Substitutions in an antibody Fv directed at a phage associated protein

The target, a phage associated protein or one domain of it, has the sequence: MKIDYINFFEQVVPDWMRESNVKMQEVGFNTEAYWQWANQSIVAICEKYGNDSLINGQFHLIWEWLEDKANGG

The starting Fv, numbered sequentially along each chain, is: VH: QVQLVQSGAEVKKPGSSVKVSCKASGGFGFSLFATISWVRQAPGQGLEWMGGIFHFLGEANYAQKFQGRVTITADESTSTAYMELSSLRSEDTAVYYCARSRRSFAMEVWGQGTTVTVSS VL: DIQMTQSPSSVSTSVGDRVTITCRASQDISDDLAWYQQKPGKAPKLLIYDASSLHSGVPSRFSGSGSGTDFTLTISTLQPEDFATYYCQQDYNGVWTFGGGTKVDIK

In silico complex, binder last:
């Protein structure tokens, strides 16, 4: 399967970040509801791309960045 | 901060199996992309990595010494990882730790340990 | 599996001394090495990751160096709370191993 990596970085990632900001405003950052949404939404994207290593690696970094912010980092 | 809480001490007979649980506390459980490792330490001995599971894909790796005797699993719905060791022998008497690692793979968060005693 | 040879197995030393502990890997592991401290009856505690990166909350008297096959943990000015056993651990390639440990006793 050929993956459109440019579309992933130009559209999919920015759209997810915008949705994340909306979700944070709706339910609060570092809440069970936020993390449940982040988990489900990231899994869906990663599975859509067949768990491609670049796609999964990008969201791995995003998740850990958010986790660190939740812990005060 | 995340904490890992393990099941209680076990006393087992040779030839039986033991299954130790490791539950993550906190809003994000183990973390979506974490690896959960199991490390044991026999009395007076050093640390021994047994294996680990990459939480996101459910993929486990095992040290060659334990291949075929150990099974490591995780249940996302309960934020709990499990290590099952079969065909127990007296030399399997040890404290069994779970530990979490992230992208760096270093084990940054550890459970309190579970003592397993194998005696006849 | 990659073998990790740690030395010395023990050292007796005084508060204020410089302590050096070494680890050798049986093959090149790049900088994929961590150092842990363990006190009696407690779980291990991460000190150093990626050979030289100090884990959050760890005092700056701890440092790590090396790459490839030879690695060093240094305690620049030993404190009374540094009595413990220290382990290296490689995290290269998905199947991990610990060194045999170094017990640091304070005289």

All structures and binding effects described here are predictions from modelled interfaces, not measurements.

The first step changes heavy-chain Phe33 to Glu and Leu57 to Asp. Set against the starting baseline, the variant is predicted to be a far weaker binder. Phe33, in CDR-H1, rests against target Ile42, Phe59, His60 and Trp63, while Leu57, in CDR-H2, touches target Asn51. The variant has no reliable pose. Burying a charge in that largely hydrophobic patch is plausibly costly, although the two effects cannot be separated.

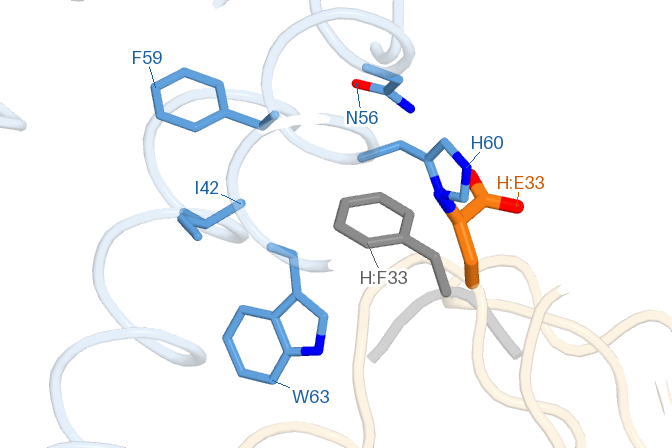
Heavy-chain Phe33 to Glu beside target Ile42, Phe59, His60 and Trp63, with the old side chain gray, the new one orange and target residues blue. Dashes in these pictures mark polar contacts in a single prediction; a bond that most other predictions lack is treated as absent in the text.

When heavy-chain Arg100 to Phe is introduced, the modelled complex is much weaker. This CDR-H3 arginine forms a salt bridge with target Glu67, which a neutral ring cannot replace, and no dependable pose emerges.

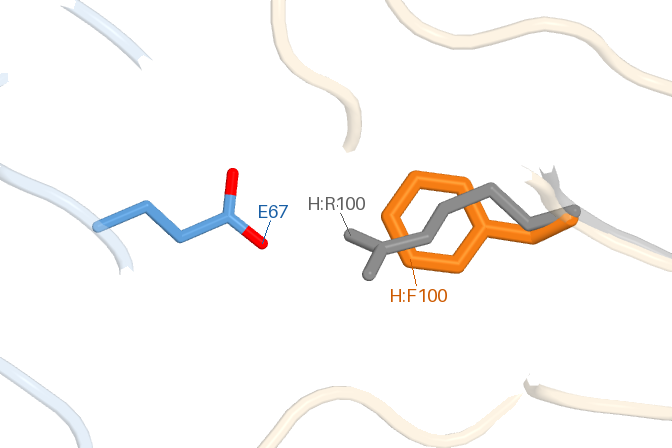
Heavy-chain Arg100 to Phe near target Glu67, overlaid on the baseline pose.

Relative to the baseline, heavy-chain Phe28 to Tyr makes the predicted interaction stronger. The CDR-H1 ring still lies against target Trp35 and Glu67, and now also forms a hydrogen bond with Asn71. The added hydroxyl probably explains the gain, supplying a polar contact without sacrificing packing. Tyr28 enters the baseline.

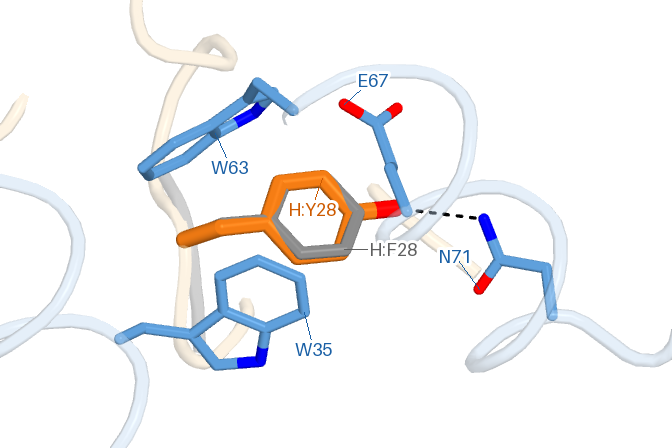
Heavy-chain Phe28 to Tyr with target Trp35, Trp63, Glu67 and Asn71.

With heavy-chain Leu32 to Ile, the computed affinity is far lower than the baseline's. Leu32 nestles against target Asn39, Ile42 and Trp63, whereas the variant cannot be placed with confidence. Both residues are equally large and hydrophobic, so isoleucine's branch near the backbone may spoil the fit or distort CDR-H1.

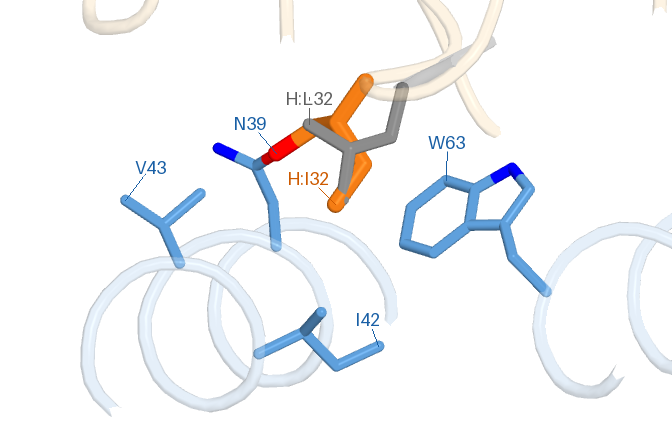
Heavy-chain Leu32 to Ile with target Asn39, Ile42, Val43 and Trp63.

In the heavy-chain Phe56 to Asp variant, the association is expected to be much weaker than in the baseline. The CDR-H2 ring covers target Val43 and Cys46, and the variant's pose is uncertain. A short, charged side chain presumably covers this nonpolar surface poorly.

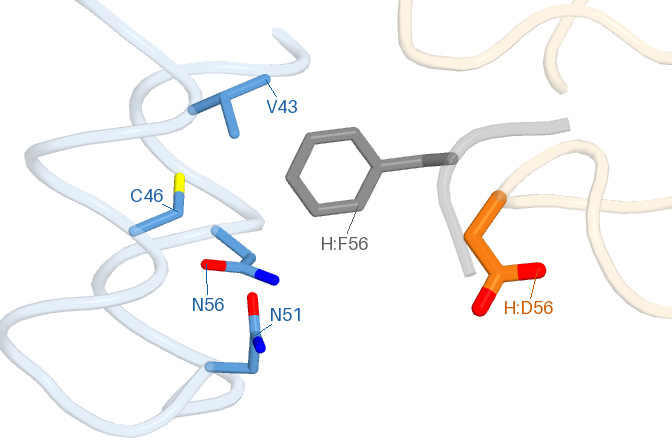
Heavy-chain Phe56 to Asp with target Val43, Cys46, Asn51 and Asn56.

Heavy-chain Arg103 to Val produces looser predicted binding than the baseline. The CDR-H3 arginine lies along target His60 and Leu61 and makes a backbone hydrogen bond to Glu64; valine keeps only the His60 contact. Heavy-chain Phe33 also loses target Ile42. A new hydrogen bond from heavy-chain Tyr28 to Glu67 and a salt bridge from Arg102 to Glu64 apparently fail to compensate.

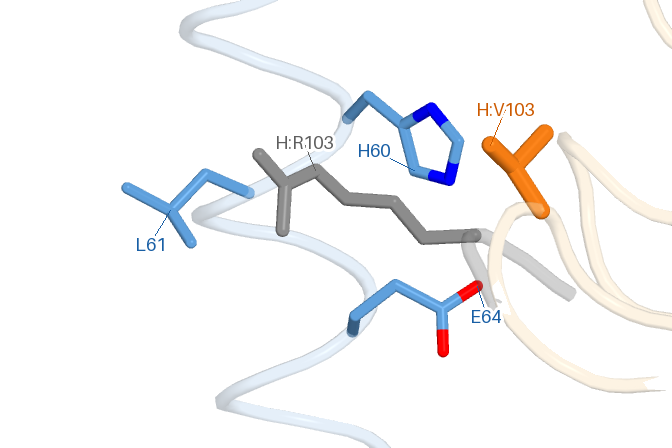
Heavy-chain Arg103 to Val with target His60, Leu61 and Glu64.

The next step pairs heavy-chain Tyr28 to Phe with Phe33 to Tyr, and the variant is predicted to bind far more weakly than the baseline. No trustworthy pose is found. Reverting position 28 removes the hydroxyl that reaches target Asn71, but the starting design docks without it. Suspicion therefore falls on Tyr33, whose hydroxyl may not fit among target Ile42, Phe59, His60 and Trp63.

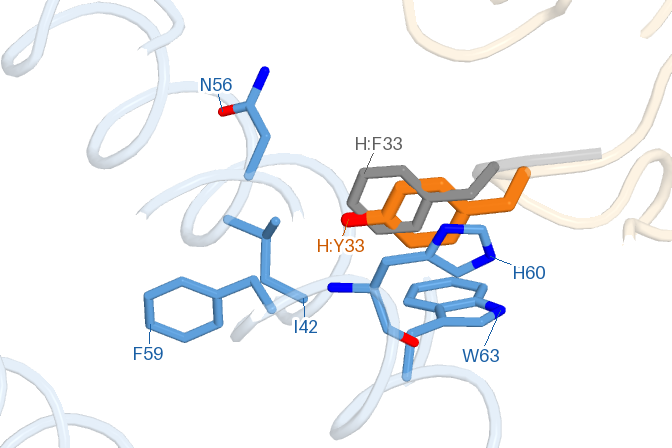
Heavy-chain Phe33 to Tyr with target Ile42, Phe59, His60 and Trp63.

When heavy-chain Phe33 to Pro is introduced alone, the computed complex is much weaker, with no well-defined pose. Proline removes the aromatic ring and constrains the backbone. Taken with the Glu and Tyr variants, this suggests a site closely matched to phenylalanine.

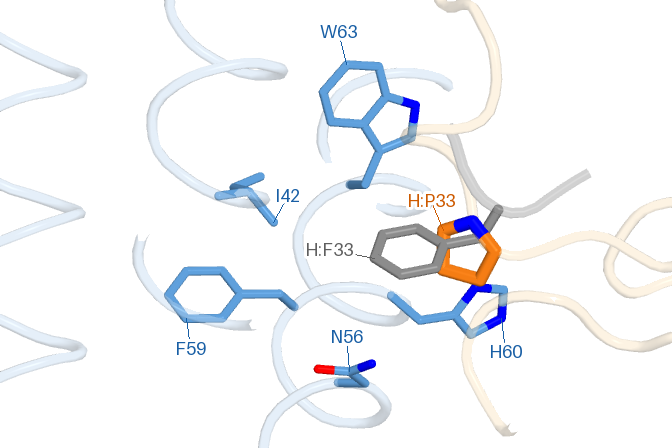
Heavy-chain Phe33 to Pro with target Ile42, Phe59, His60 and Trp63.

Relative to the baseline, heavy-chain Arg100 to Lys greatly weakens the predicted interaction. Yet the salt bridge with target Glu67 survives. Elsewhere, heavy-chain Tyr28 gains packing against target Asn71 and Arg103 loses Leu61, shifts that hardly explain so large a loss. Arginine's broad guanidinium group may matter beyond its charge.

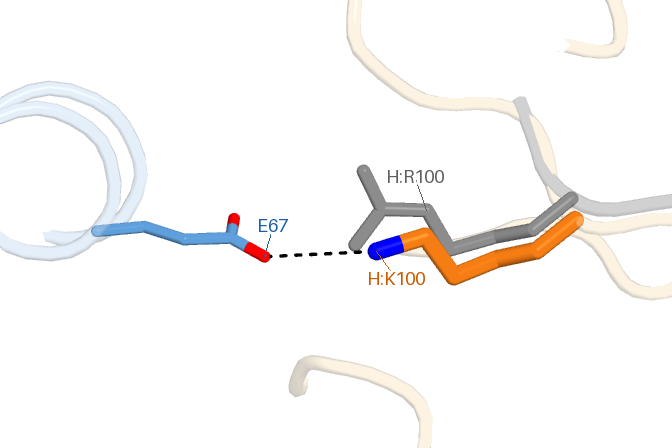
Heavy-chain Arg100 to Lys with target Glu67.

With heavy-chain Ser31 to Gly and Thr35 to Ile, the modelled affinity is higher than the baseline's. Ser31 hydrogen-bonds to target Trp63 and Glu67, which glycine only grazes, and neither residue at position 35 holds a target contact. Heavy-chain Leu32 gains target Val43, while Arg102 stops packing against Glu67. CDR-H1 may settle more favorably, but neither substitution can be credited alone. Both are carried forward.

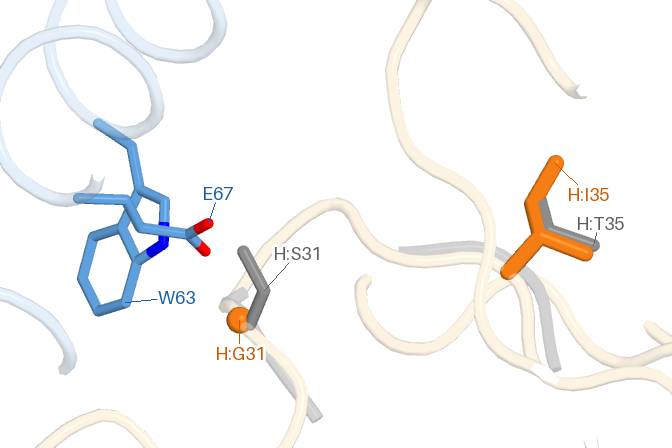
Heavy-chain Ser31 to Gly and Thr35 to Ile with target Trp63 and Glu67.

In the variant combining heavy-chain Gly31 to Gln and Leu57 to Trp, predicted binding is far weaker than in the baseline. Gly31 just brushes target Trp63 and Glu67, as Leu57 does Asn51. Either larger replacement could crowd the interface, but without a credible pose the cause stays open.

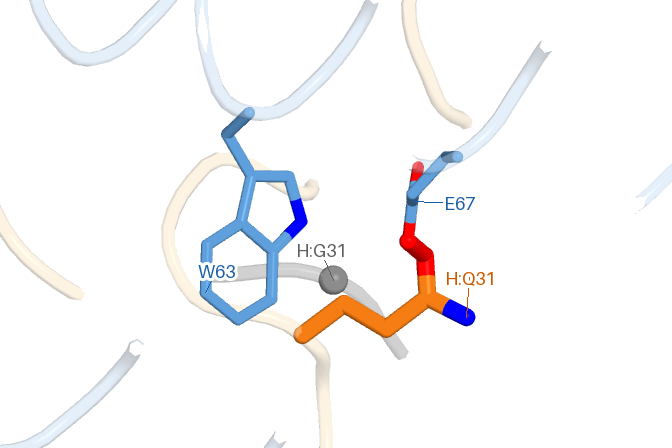
Heavy-chain Gly31 to Gln with target Trp63 and Glu67.

Heavy-chain Phe56 to Val with Arg102 to Leu produces much looser computed binding. Phe56 covers target Val43 and Cys46, while Arg102, in CDR-H3, leans on Glu64 and forms salt bridges with Glu67 and Asp68. The variant has no settled pose, and either the smaller hydrophobic group or the missing charge could be responsible.

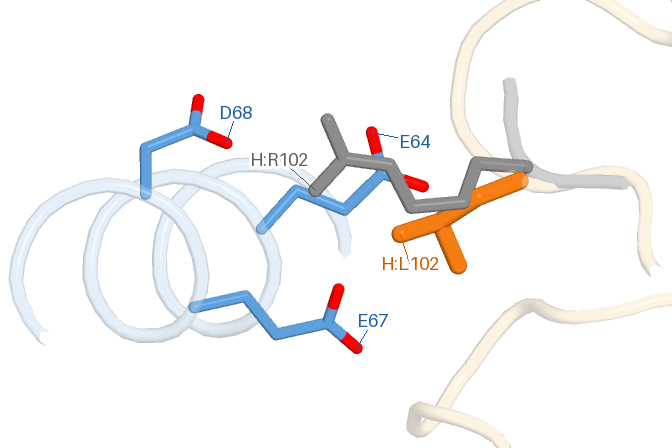
Heavy-chain Arg102 to Leu near target Glu64, Glu67 and Asp68, overlaid on the baseline pose.

Set against the baseline, the variant with heavy-chain His55 to Leu and Leu57 to Tyr is a stronger predicted binder. Position 55 has no stable target contact before or after. Where Leu57 scarcely reaches target Asn51, Tyr57 forms a hydrogen bond with Asn56. That bond is a plausible contributor, though an indirect effect of Leu55 remains possible. Both join the baseline.

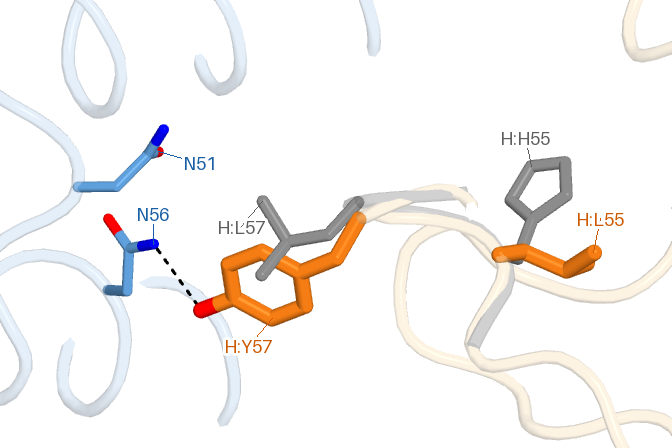
Heavy-chain Leu57 to Tyr and His55 to Leu with target Asn51 and Asn56.

When heavy-chain Gly58 to Gln and light-chain His55 to Lys are introduced, the modelled complex is about as tight as before. Neither position, in CDR-H2 and CDR-L2 respectively, engages the target consistently in either form, which fits the neutral result. The baseline is unchanged.

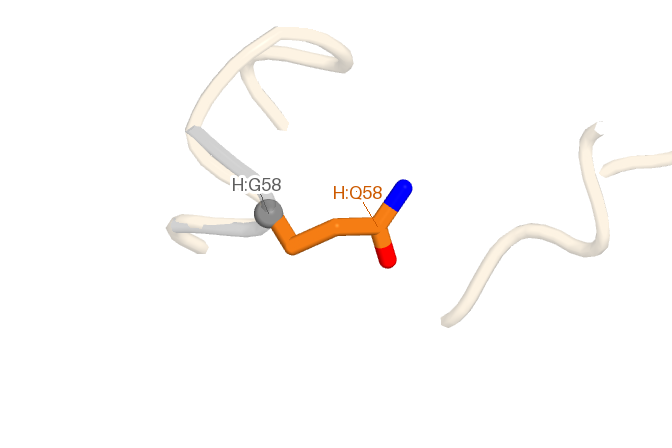
Heavy-chain Gly58 to Gln, with no target residue close enough to draw.

Relative to the baseline, heavy-chain Tyr28 to Asp with Arg103 to Met makes the predicted interaction far weaker. Tyr28 contacts target Trp35, Glu67 and Asn71, and Arg103 contacts His60, Leu61 and Glu64. The variant yields no convincing pose. Both substitutions make the binder more negative beside an acidic surface, and one also removes a ring, but their shares are unknown.

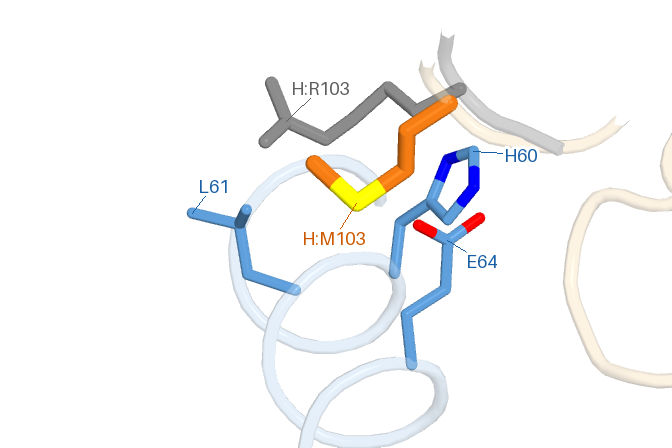
Heavy-chain Arg103 to Met near target His60, Leu61 and Glu64, overlaid on the baseline pose.

With heavy-chain Phe30 to Leu and Phe105 to Lys, the expected affinity is higher than the baseline's. Phe30 only skims target Glu67, and neither Leu30 nor either residue at position 105 maintains a target contact. Heavy-chain Tyr28 gains packing against target Ala70. Direct contacts explain little here; loop adjustment or added positive charge might help. Both substitutions are kept.

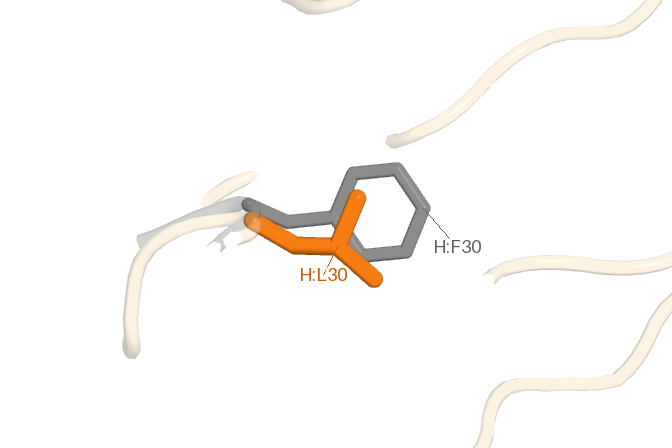
Heavy-chain Phe30 to Leu, with no target residue close enough to draw.

This baseline is the best design overall, with a confidently modelled interface and far stronger predicted binding than the start. It carries heavy-chain Tyr28, Leu30, Gly31, Ile35, Leu55, Tyr57 and Lys105, and its sequence is: VH: QVQLVQSGAEVKKPGSSVKVSCKASGGYGLGLFAIISWVRQAPGQGLEWMGGIFLFYGEANYAQKFQGRVTITADESTSTAYMELSSLRSEDTAVYYCARSRRSKAMEVWGQGTTVTVSS VL: DIQMTQSPSSVSTSVGDRVTITCRASQDISDDLAWYQQKPGKAPKLLIYDASSLHSGVPSRFSGSGSGTDFTLTISTLQPEDFATYYCQQDYNGVWTFGGGTKVDIK

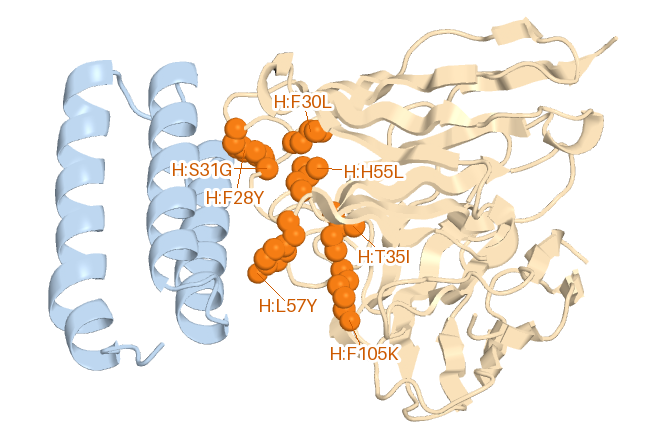
The whole final complex, with the target pale blue, the binder pale orange and side chains that differ from the start as orange spheres.

The predictions favor a heavy chain that meets this largely helical site with closely fitted hydrophobic residues: Leu32 against target Ile42, Val43 and Trp63, Phe33 against Ile42, Phe59, His60 and Trp63, and Phe56 against Cys46. They favor arginines at heavy-chain positions 100 and 102 for the acidic Glu64, Glu67 and Asp68, and at 103 beside His60. Tyrosines at 28 and 57 combine packing with hydrogen bonds to target Asn71 and Asn56, while framework Glu76 bonds to target Asn39. Glycine suits position 31, although the evidence there and at 57 and 102 comes from paired substitutions. The predictions argue against placing acidic residues on the hydrophobic surface, removing the CDR-H3 arginines, and even conservative exchanges at heavy-chain positions 32, 33 and 100.